# Shaping a nanobody against a dynein light chain

A tyrosine at the end of a helix is the landmark of this site on the dynein light chain from Bryopsida. A lysine and a threonine precede it, and a second helix nearby offers leucine, methionine and arginine. The binder is a 112-residue nanobody.

Target sequence, possibly a single domain: MLDPSPSLLSRRAKLKEPSKAAEEQTLIGETDMPHLMQSHALRVASEALDSHNVTDCKEIACYIKKQFDKTYGAGWQCVTGVGFGSYITHSSGSFIHFCIGRLAVMLFKAAT

Starting binder: EVQLVESGGGLVQAGGSLRLSCVASGITLSDHDLAWYRQPPGNERDWVATIGDEGKVYADSVKGRFTVSRDNAKNTLYLQMNSLEPEDTATYYCWDLDDDIWGQGTLVTVSS

Here is the predicted structure of the unmutated complex.
Amino acid sequence: MLDPSPSLLSRRAKLKEPSKAAEEQTLIGETDMPHLMQSHALRVASEALDSHNVTDCKEIACYIKKQFDKTYGAGWQCVTGVGFGSYITHSSGSFIHFCIGRLAVMLFKAAT
Amino acid sequence: EVQLVESGGGLVQAGGSLRLSCVASGITLSDHDLAWYRQPPGNERDWVATIGDEGKVYADSVKGRFTVSRDNAKNTLYLQMNSLEPEDTATYYCWDLDDDIWGQGTLVTVSS
Repeated sequence: MLDPSPSLLSRRAKLKEPSKAAEEQTLIGETDMPHLMQSHALRVASEALDSHNVTDCKEIACYIKKQFDKTYGAGWQCVTGVGFGSYITHSSGSFIHFCIGRLAVMLFKAAT
Repeated sequence: EVQLVESGGGLVQAGGSLRLSCVASGITLSDHDLAWYRQPPGNERDWVATIGDEGKVYADSVKGRFTVSRDNAKNTLYLQMNSLEPEDTATYYCWDLDDDIWGQGTLVTVSS
């Protein structure tokens, strides 16, 4: 590994990359997702923050929802914000709540 | 040039098995998240399975019957399909989530 490409290192580091959240940590709260999905959720949220201010909550939620619809099929819902309460019903294996700094992200597929 | 090429499709009787392959050129798949989708005749593409470093996730309709895997030495993604049903008839596509690149598809027809 003479010169690891920036994109290979960046994929793992992008979760920590956004300067808006450079001092903040990612904290996973409740989830029943498989680890692969959890990693996808964190990476997609990091990508959203690379292109938006942390206050662009609707745009961030839209980005995350659309990426999950594309990856895992339609029906995903996403909520982002600094503080909110929620109580929802979701399909098995399809819920995560996590924070990047002060931004909370809740991502789930509704029960059918 | 980056390409994904699917193969292994064909006609098979219900209850039978097939293994699909997706060979990549121009990129290394080993650290990418990869997926299989299928498009039944006259319908939209449906997600089938995803594989990444941290595991595998399957659509409910294929759990227990399909297995996704990869061979990093051959730069190839596989889908083992067992206990095939007529409803599995579709064109199957591989998808590199990291690069947003699709293959051209391989047709699977399951006759009763």

Every structure here, and every gain, loss or tie, comes from computation rather than measurement. Numbering runs sequentially along each chain and follows no antibody scheme.

At the start, the binder's framework W47 rests against that tyrosine, target Y72, while binder Y37 hydrogen-bonds to the backbone of target K70 and T71. Each round edits the best design so far and is compared with it.

## Contacts across the CDR loops

Round 1. Do D33P and E54Q leave binding intact?

Prediction: No, they impair it. In CDR1, D33 hydrogen-bonds to and packs against target H40 and forms a salt bridge with target R43. In CDR2, E54 hydrogen-bonds to target S39. The pair removes two negative charges and has no reliable placement, so neither edit can be singled out.

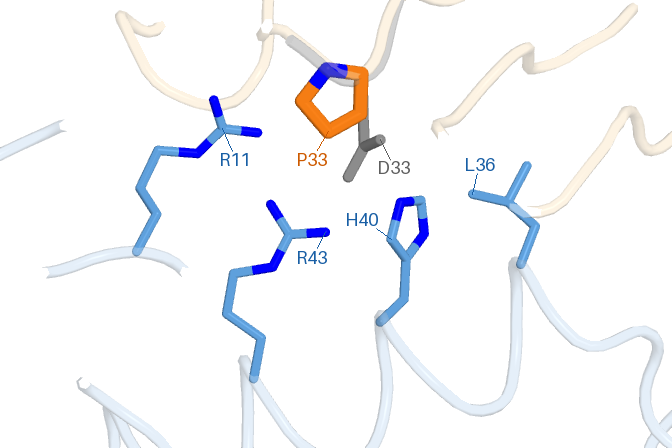
D33P laid onto the earlier pose near target L36, H40 and R43, with the old side chain gray, the new one orange and target residues blue. In every panel, a dashed line is a polar contact in that particular model; the text counts only contacts that most of the models share.

Round 2. Quick sanity check on V57W and D98Q: gain, loss, or wash?

Prediction: Loss. V57 in CDR2 nestles against target P34 and M37, while D98 in CDR3 only grazes target R11 and R43. The variant's pose is uncertain. Tryptophan may be too bulky, though the lost charge could also matter.

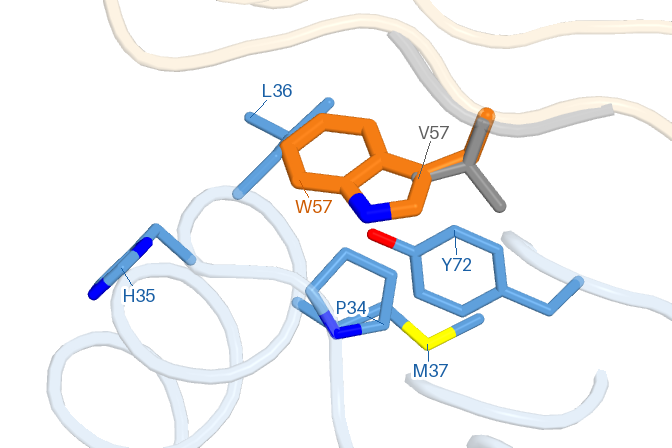
V57W laid onto the earlier pose, with target P34, M37 and Y72.

Round 3. Would G55S and K56T disrupt binding?

Prediction: Yes, binding is disrupted. Both CDR2 residues brush target L36, and the variant finds no dependable pose. Such light contacts do not explain the loss.

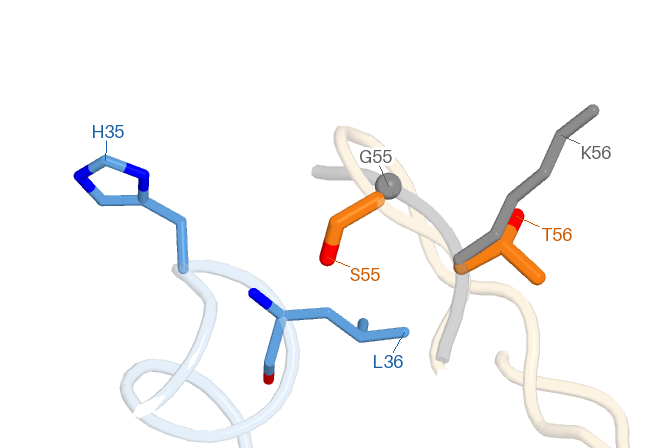
G55S and K56T laid onto the earlier pose, with target H35 and L36.

Round 4. What's the binding outcome of V57I and L97V?

Prediction: A reduction. The edits enlarge the side chain against target P34 and M37 and shorten the CDR3 leucine against target T71. Both stay hydrophobic, yet the placement becomes unreliable, suggesting that shape matters at one or both positions.

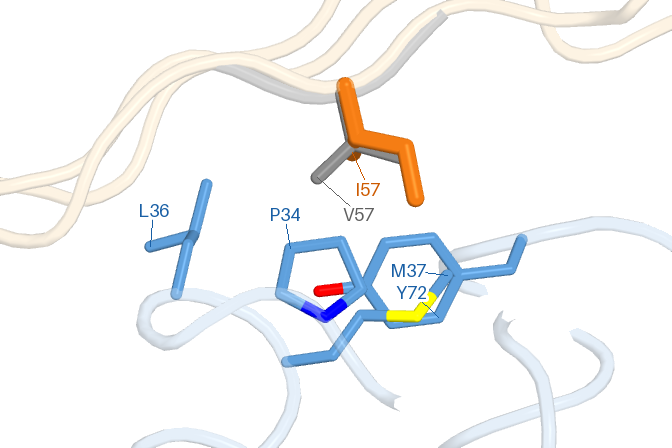
V57I laid onto the earlier pose, with target P34, L36 and M37.

Round 5. Do G55K and L97Y leave binding intact?

Prediction: No, they weaken it. A long, charged chain replaces the glycine beside target L36, and an aromatic ring replaces the leucine on target T71. Either could crowd the interface, but no trustworthy pose emerges to show it.

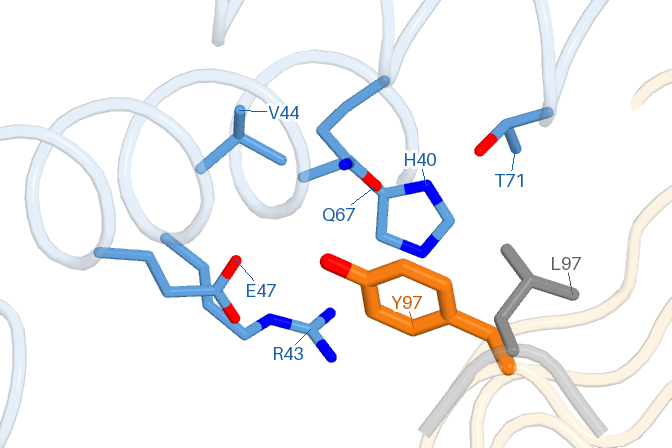
L97Y laid onto the earlier pose, with target R43, Q67 and T71.

Round 6. A quick check on D53E: gain, loss, or wash?

Prediction: Wash. D53 in CDR2 only skims target R12. Glutamate keeps the charge but holds no steady contact, and the pose shifts. The position seems peripheral, and the starting design stays.

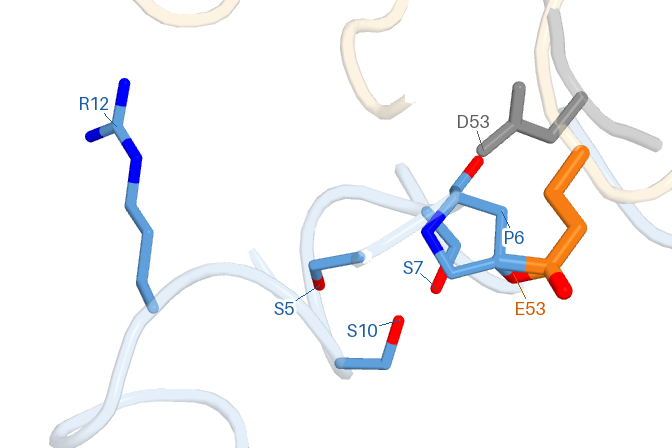
D53E with target S7, S10 and R12.

Round 7. Would V57W alone disrupt binding?

Prediction: Yes, it would. Valine's fit against target P34 and M37 gives way to an uncertain pose. This edit is enough to cause a loss without round 2's D98Q, probably because the large ring does not fit.

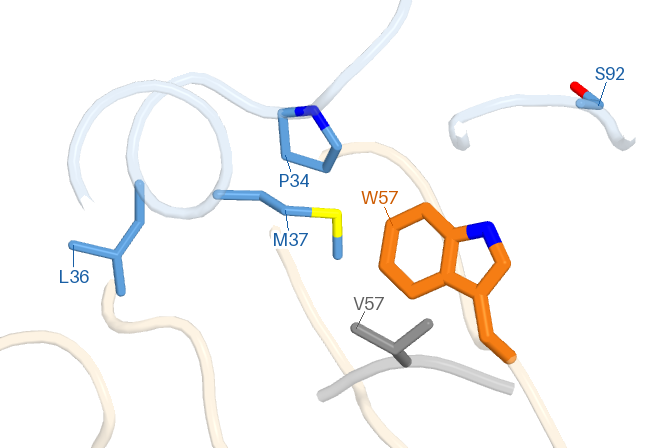
V57W with target P34, L36 and M37.

Round 8. What's the outcome of D33E and G55S?

Prediction: A reduction. Glutamate keeps the charge facing target H40 and R43 but reaches farther, while serine adds a side chain beside target L36. The variant does not settle convincingly, and either edit could be responsible.

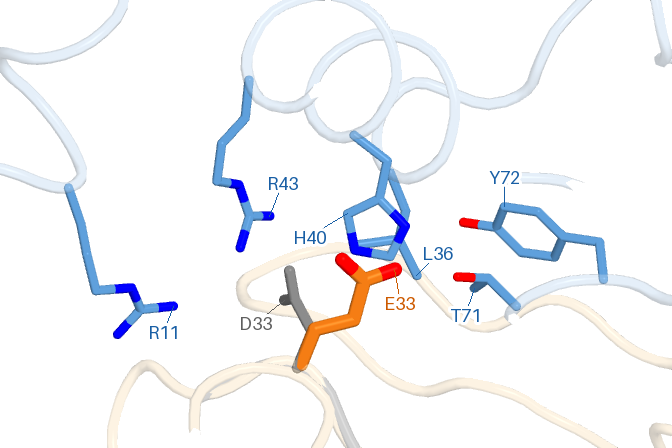
D33E laid onto the earlier pose, with target H40 and R43.

Round 9. Do D53A and D100I leave binding intact?

Prediction: No, they impair it. Alanine removes the acid near target R12, and isoleucine cannot form the salt bridge that D100 in CDR3 makes with target K70. That bridge is the more obvious cost, but the pose is too uncertain to confirm it.

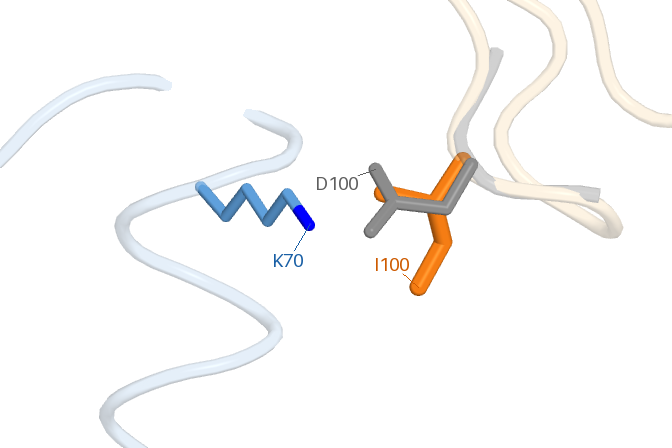
D100I laid onto the earlier pose, with target K70.

## The faces around target L36, K70 and Y72

Round 10. Gain, loss, or wash for T50V?

Prediction: A large gain. T50 in CDR2 lies against target L36, whereas valine packs against both L36 and Y72. Binder W47 also gains a hydrogen bond to the Y72 backbone, and binder V57 now reaches Y72.

Valine has nearly threonine's shape, with a methyl in place of the hydroxyl. That likely suits the nonpolar surface between a leucine and an aromatic ring, where a buried hydroxyl would need a partner. T50V is carried forward.

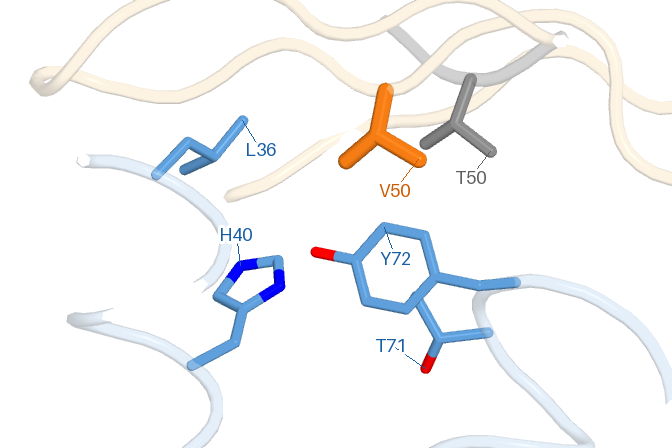
T50V with target L36, T71 and Y72.

Round 11. Would V50T and D100K disrupt binding?

Prediction: Yes, severely. The hydroxyl returns beside target L36 and Y72, and a positive charge replaces the partner of target K70. No reliable pose remains. Undoing round 10 probably accounts for much of the drop, and repulsion between lysines may add to it.

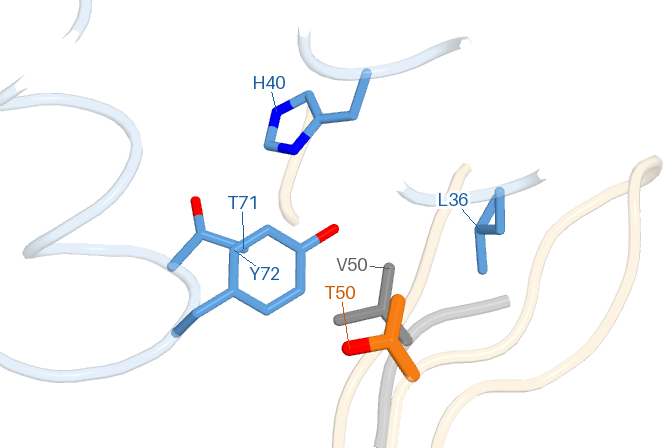
V50T with target L36, T71 and Y72.

Round 12. What's the binding outcome of D33S and D100Q?

Prediction: A large reduction. The salt bridges to target R43 and K70 disappear, as do the contacts with target H40, and neither new residue finds a steady partner. As the pose shifts, binder V57 leaves target Y72 and binder W95 leaves target T71. Losing both charge pairs at once may loosen the whole fit.

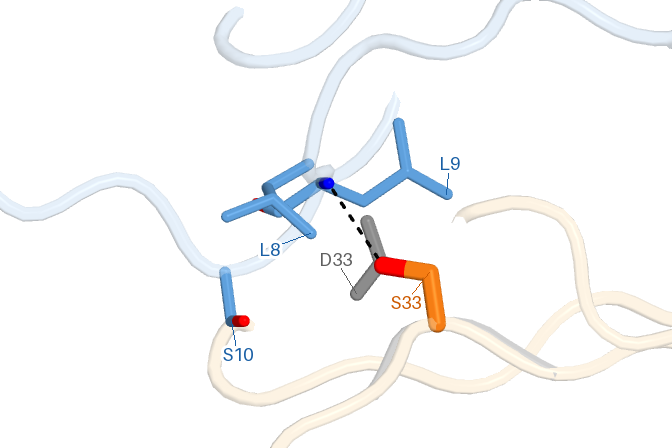
D33S with the old binder laid onto the new pose, near target L8, L9 and S10.

Round 13. Do D33H and W95S leave binding intact?

Prediction: Yes, and they improve it. D33 gives up target H40 and R43, and W95 in CDR3 gives up its packing on target K70 and T71. Neither replacement makes a steady contact. The pose shifts, and binder Y37, V57 and L97 lose contacts with target K70, Y72 and T71, respectively.

These changes do not explain the gain. Removing a bulky ring might let the binder settle differently, but neither edit is tested alone. Both are carried forward.

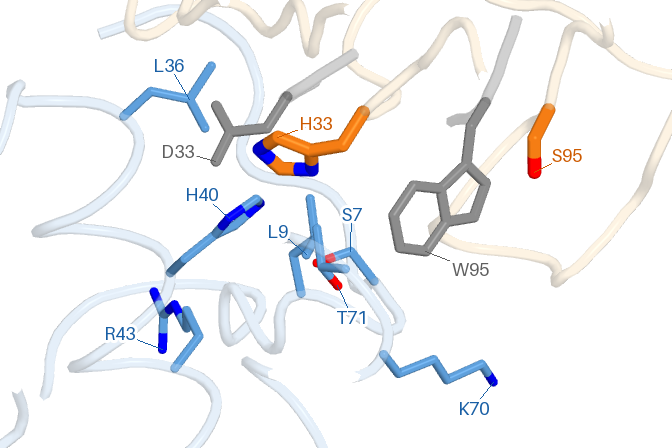
D33H and W95S with target H40, R43, K70 and T71.

## The CDR2 turn and nearby CDR1

Round 14. Quick sanity check on E54I and G55S: gain, loss, or wash?

Prediction: A large loss. Binder E54 now packs against target L36 and S39, with G55 just touching L36. Isoleucine brings a branched, uncharged side chain, serine stiffens the neighboring backbone, and the pose becomes unreliable. The pair cannot show which matters.

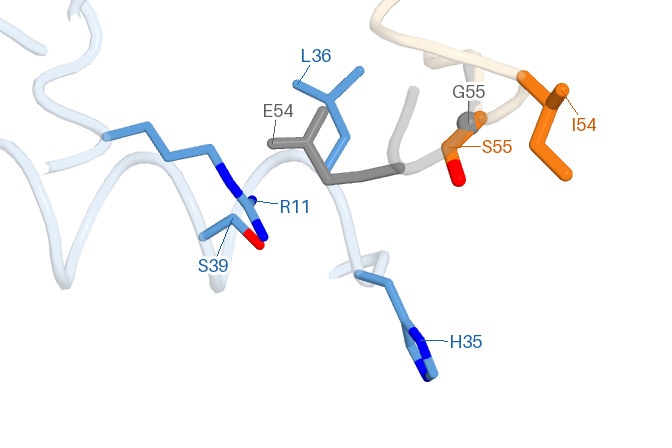
E54I and G55S laid onto the earlier pose, with target H35, L36 and S39.

Round 15. Would D53K and G55S disrupt binding?

Prediction: Yes, badly. Binder D53 has no steady target contact for the charge reversal to break, which makes the serine beside target L36 the likelier cause. The variant again lacks a credible placement.

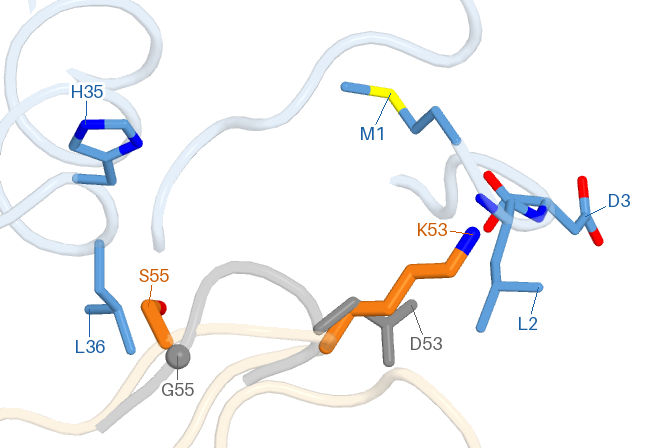
G55S and D53K laid onto the earlier pose, with target D3, H35 and L36.

Round 16. What's the outcome of G55S alone?

Prediction: A large reduction. Glycine makes only glancing contact with target L36, yet serine leaves the binder without a dependable pose. The turn may need backbone angles that favor glycine, or may lack room for a side chain. G55S could therefore explain the losses in rounds 3, 8, 14 and 15, leaving its partner edits unjudged.

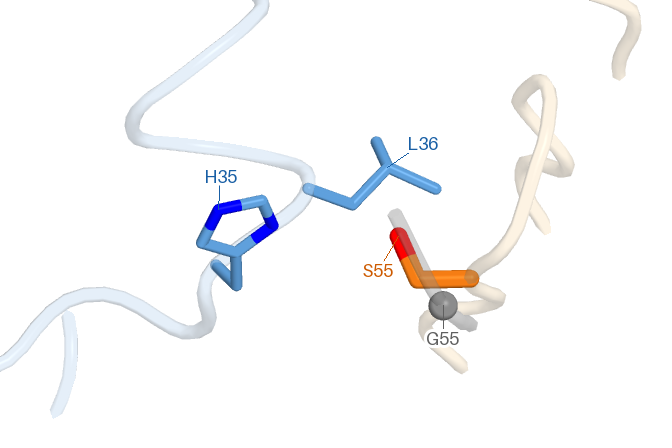
G55S with target H35 and L36.

Round 17. Does D53S leave binding intact?

Prediction: Yes, essentially untouched. The pose shifts, but neither aspartate nor serine steadily contacts the target, so the charge appears dispensable. The best design so far keeps D53.

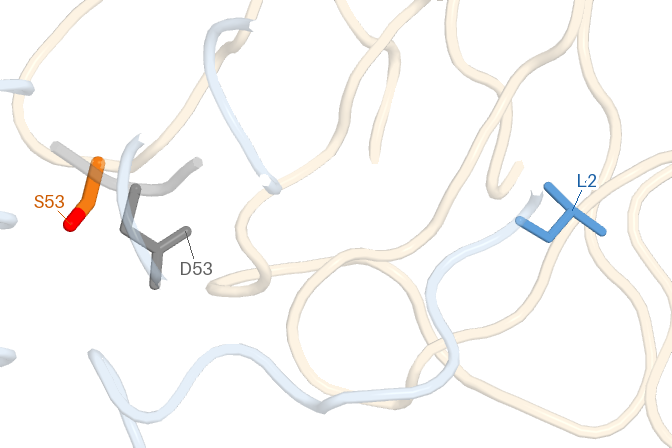
D53S with target L2.

Round 18. Gain, loss, or wash for G55I?

Prediction: A large loss. Isoleucine might seem a natural partner for target L36, but glycine's light touch gives way to an uncertain pose. Polar and hydrophobic replacements both fare poorly, pointing to space or backbone shape as the constraint.

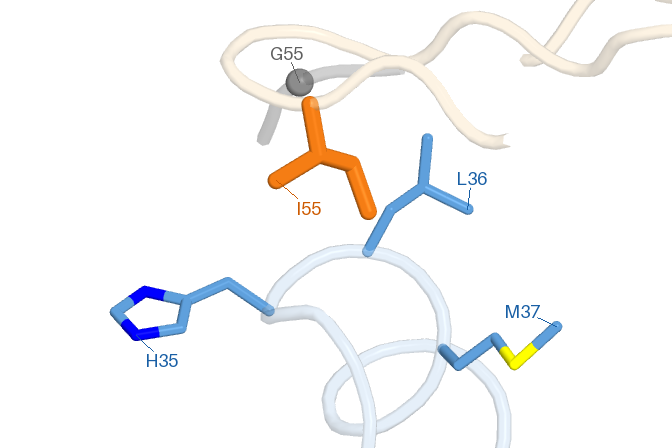
G55I laid onto the earlier pose, with target H35, L36 and M37.

Round 19. Would D31H and K56T disrupt binding?

Prediction: No, they enhance it. Position 31 in CDR1 has no steady target contact before or after, and threonine at 56 brushes target L36 just as lysine does. The pose shifts, but these contacts do not explain the gain or assign it to either edit. Both are kept.

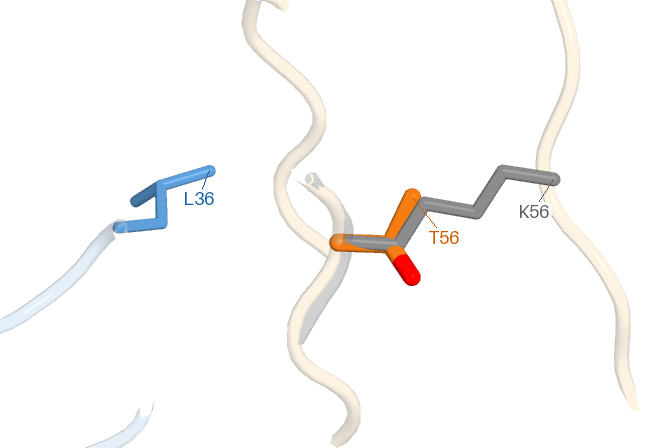
K56T with the old binder laid onto the new pose, beside target L36.

## What this target wants

The best design overall carries D31H, D33H, T50V, K56T and W95S. It has a confidently modelled interface and is predicted to bind far better than the start.

Final binder: EVQLVESGGGLVQAGGSLRLSCVASGITLSHHHLAWYRQPPGNERDWVAVIGDEGTVYADSVKGRFTVSRDNAKNTLYLQMNSLEPEDTATYYCSDLDDDIWGQGTLVTVSS

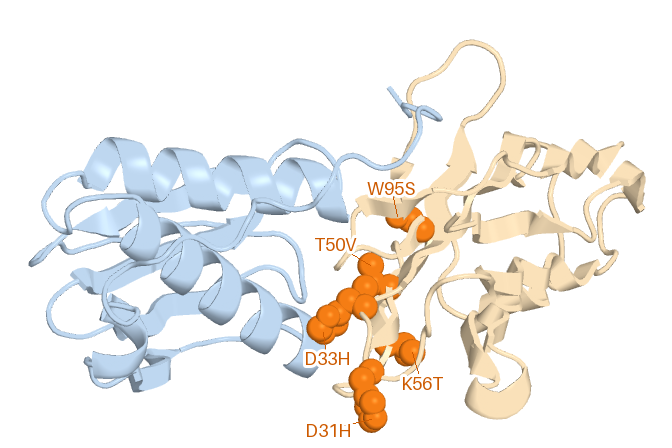
The whole final complex, with the target pale blue, the binder pale orange and side chains that differ from the start as orange spheres.

The predictions favor compact hydrophobic side chains at the center. Binder V50 packs against target L36 and Y72, and replacing threonine there is the only gain traced to a single edit. Binder V57 covers target P34, L36 and M37. The framework aromatics, never varied, support this core: W47 packs on target Y72 and hydrogen-bonds to its backbone, while Y37 hydrogen-bonds to the backbone of target T71.

Target R43 takes polar partners in the final model: a hydrogen bond from binder H33 and a salt bridge from binder E54, which also lies against target H35, L36 and S39. H33 with S95, and H31 with T56, are supported only as pairs. Binder position 53 tolerates glutamate or serine.

The predictions favor keeping glycine at binder position 55 and avoiding tryptophan at 57 or a return to threonine at 50. Replacing binder L97 or D100 also calls for caution, although those losses always involve a second edit.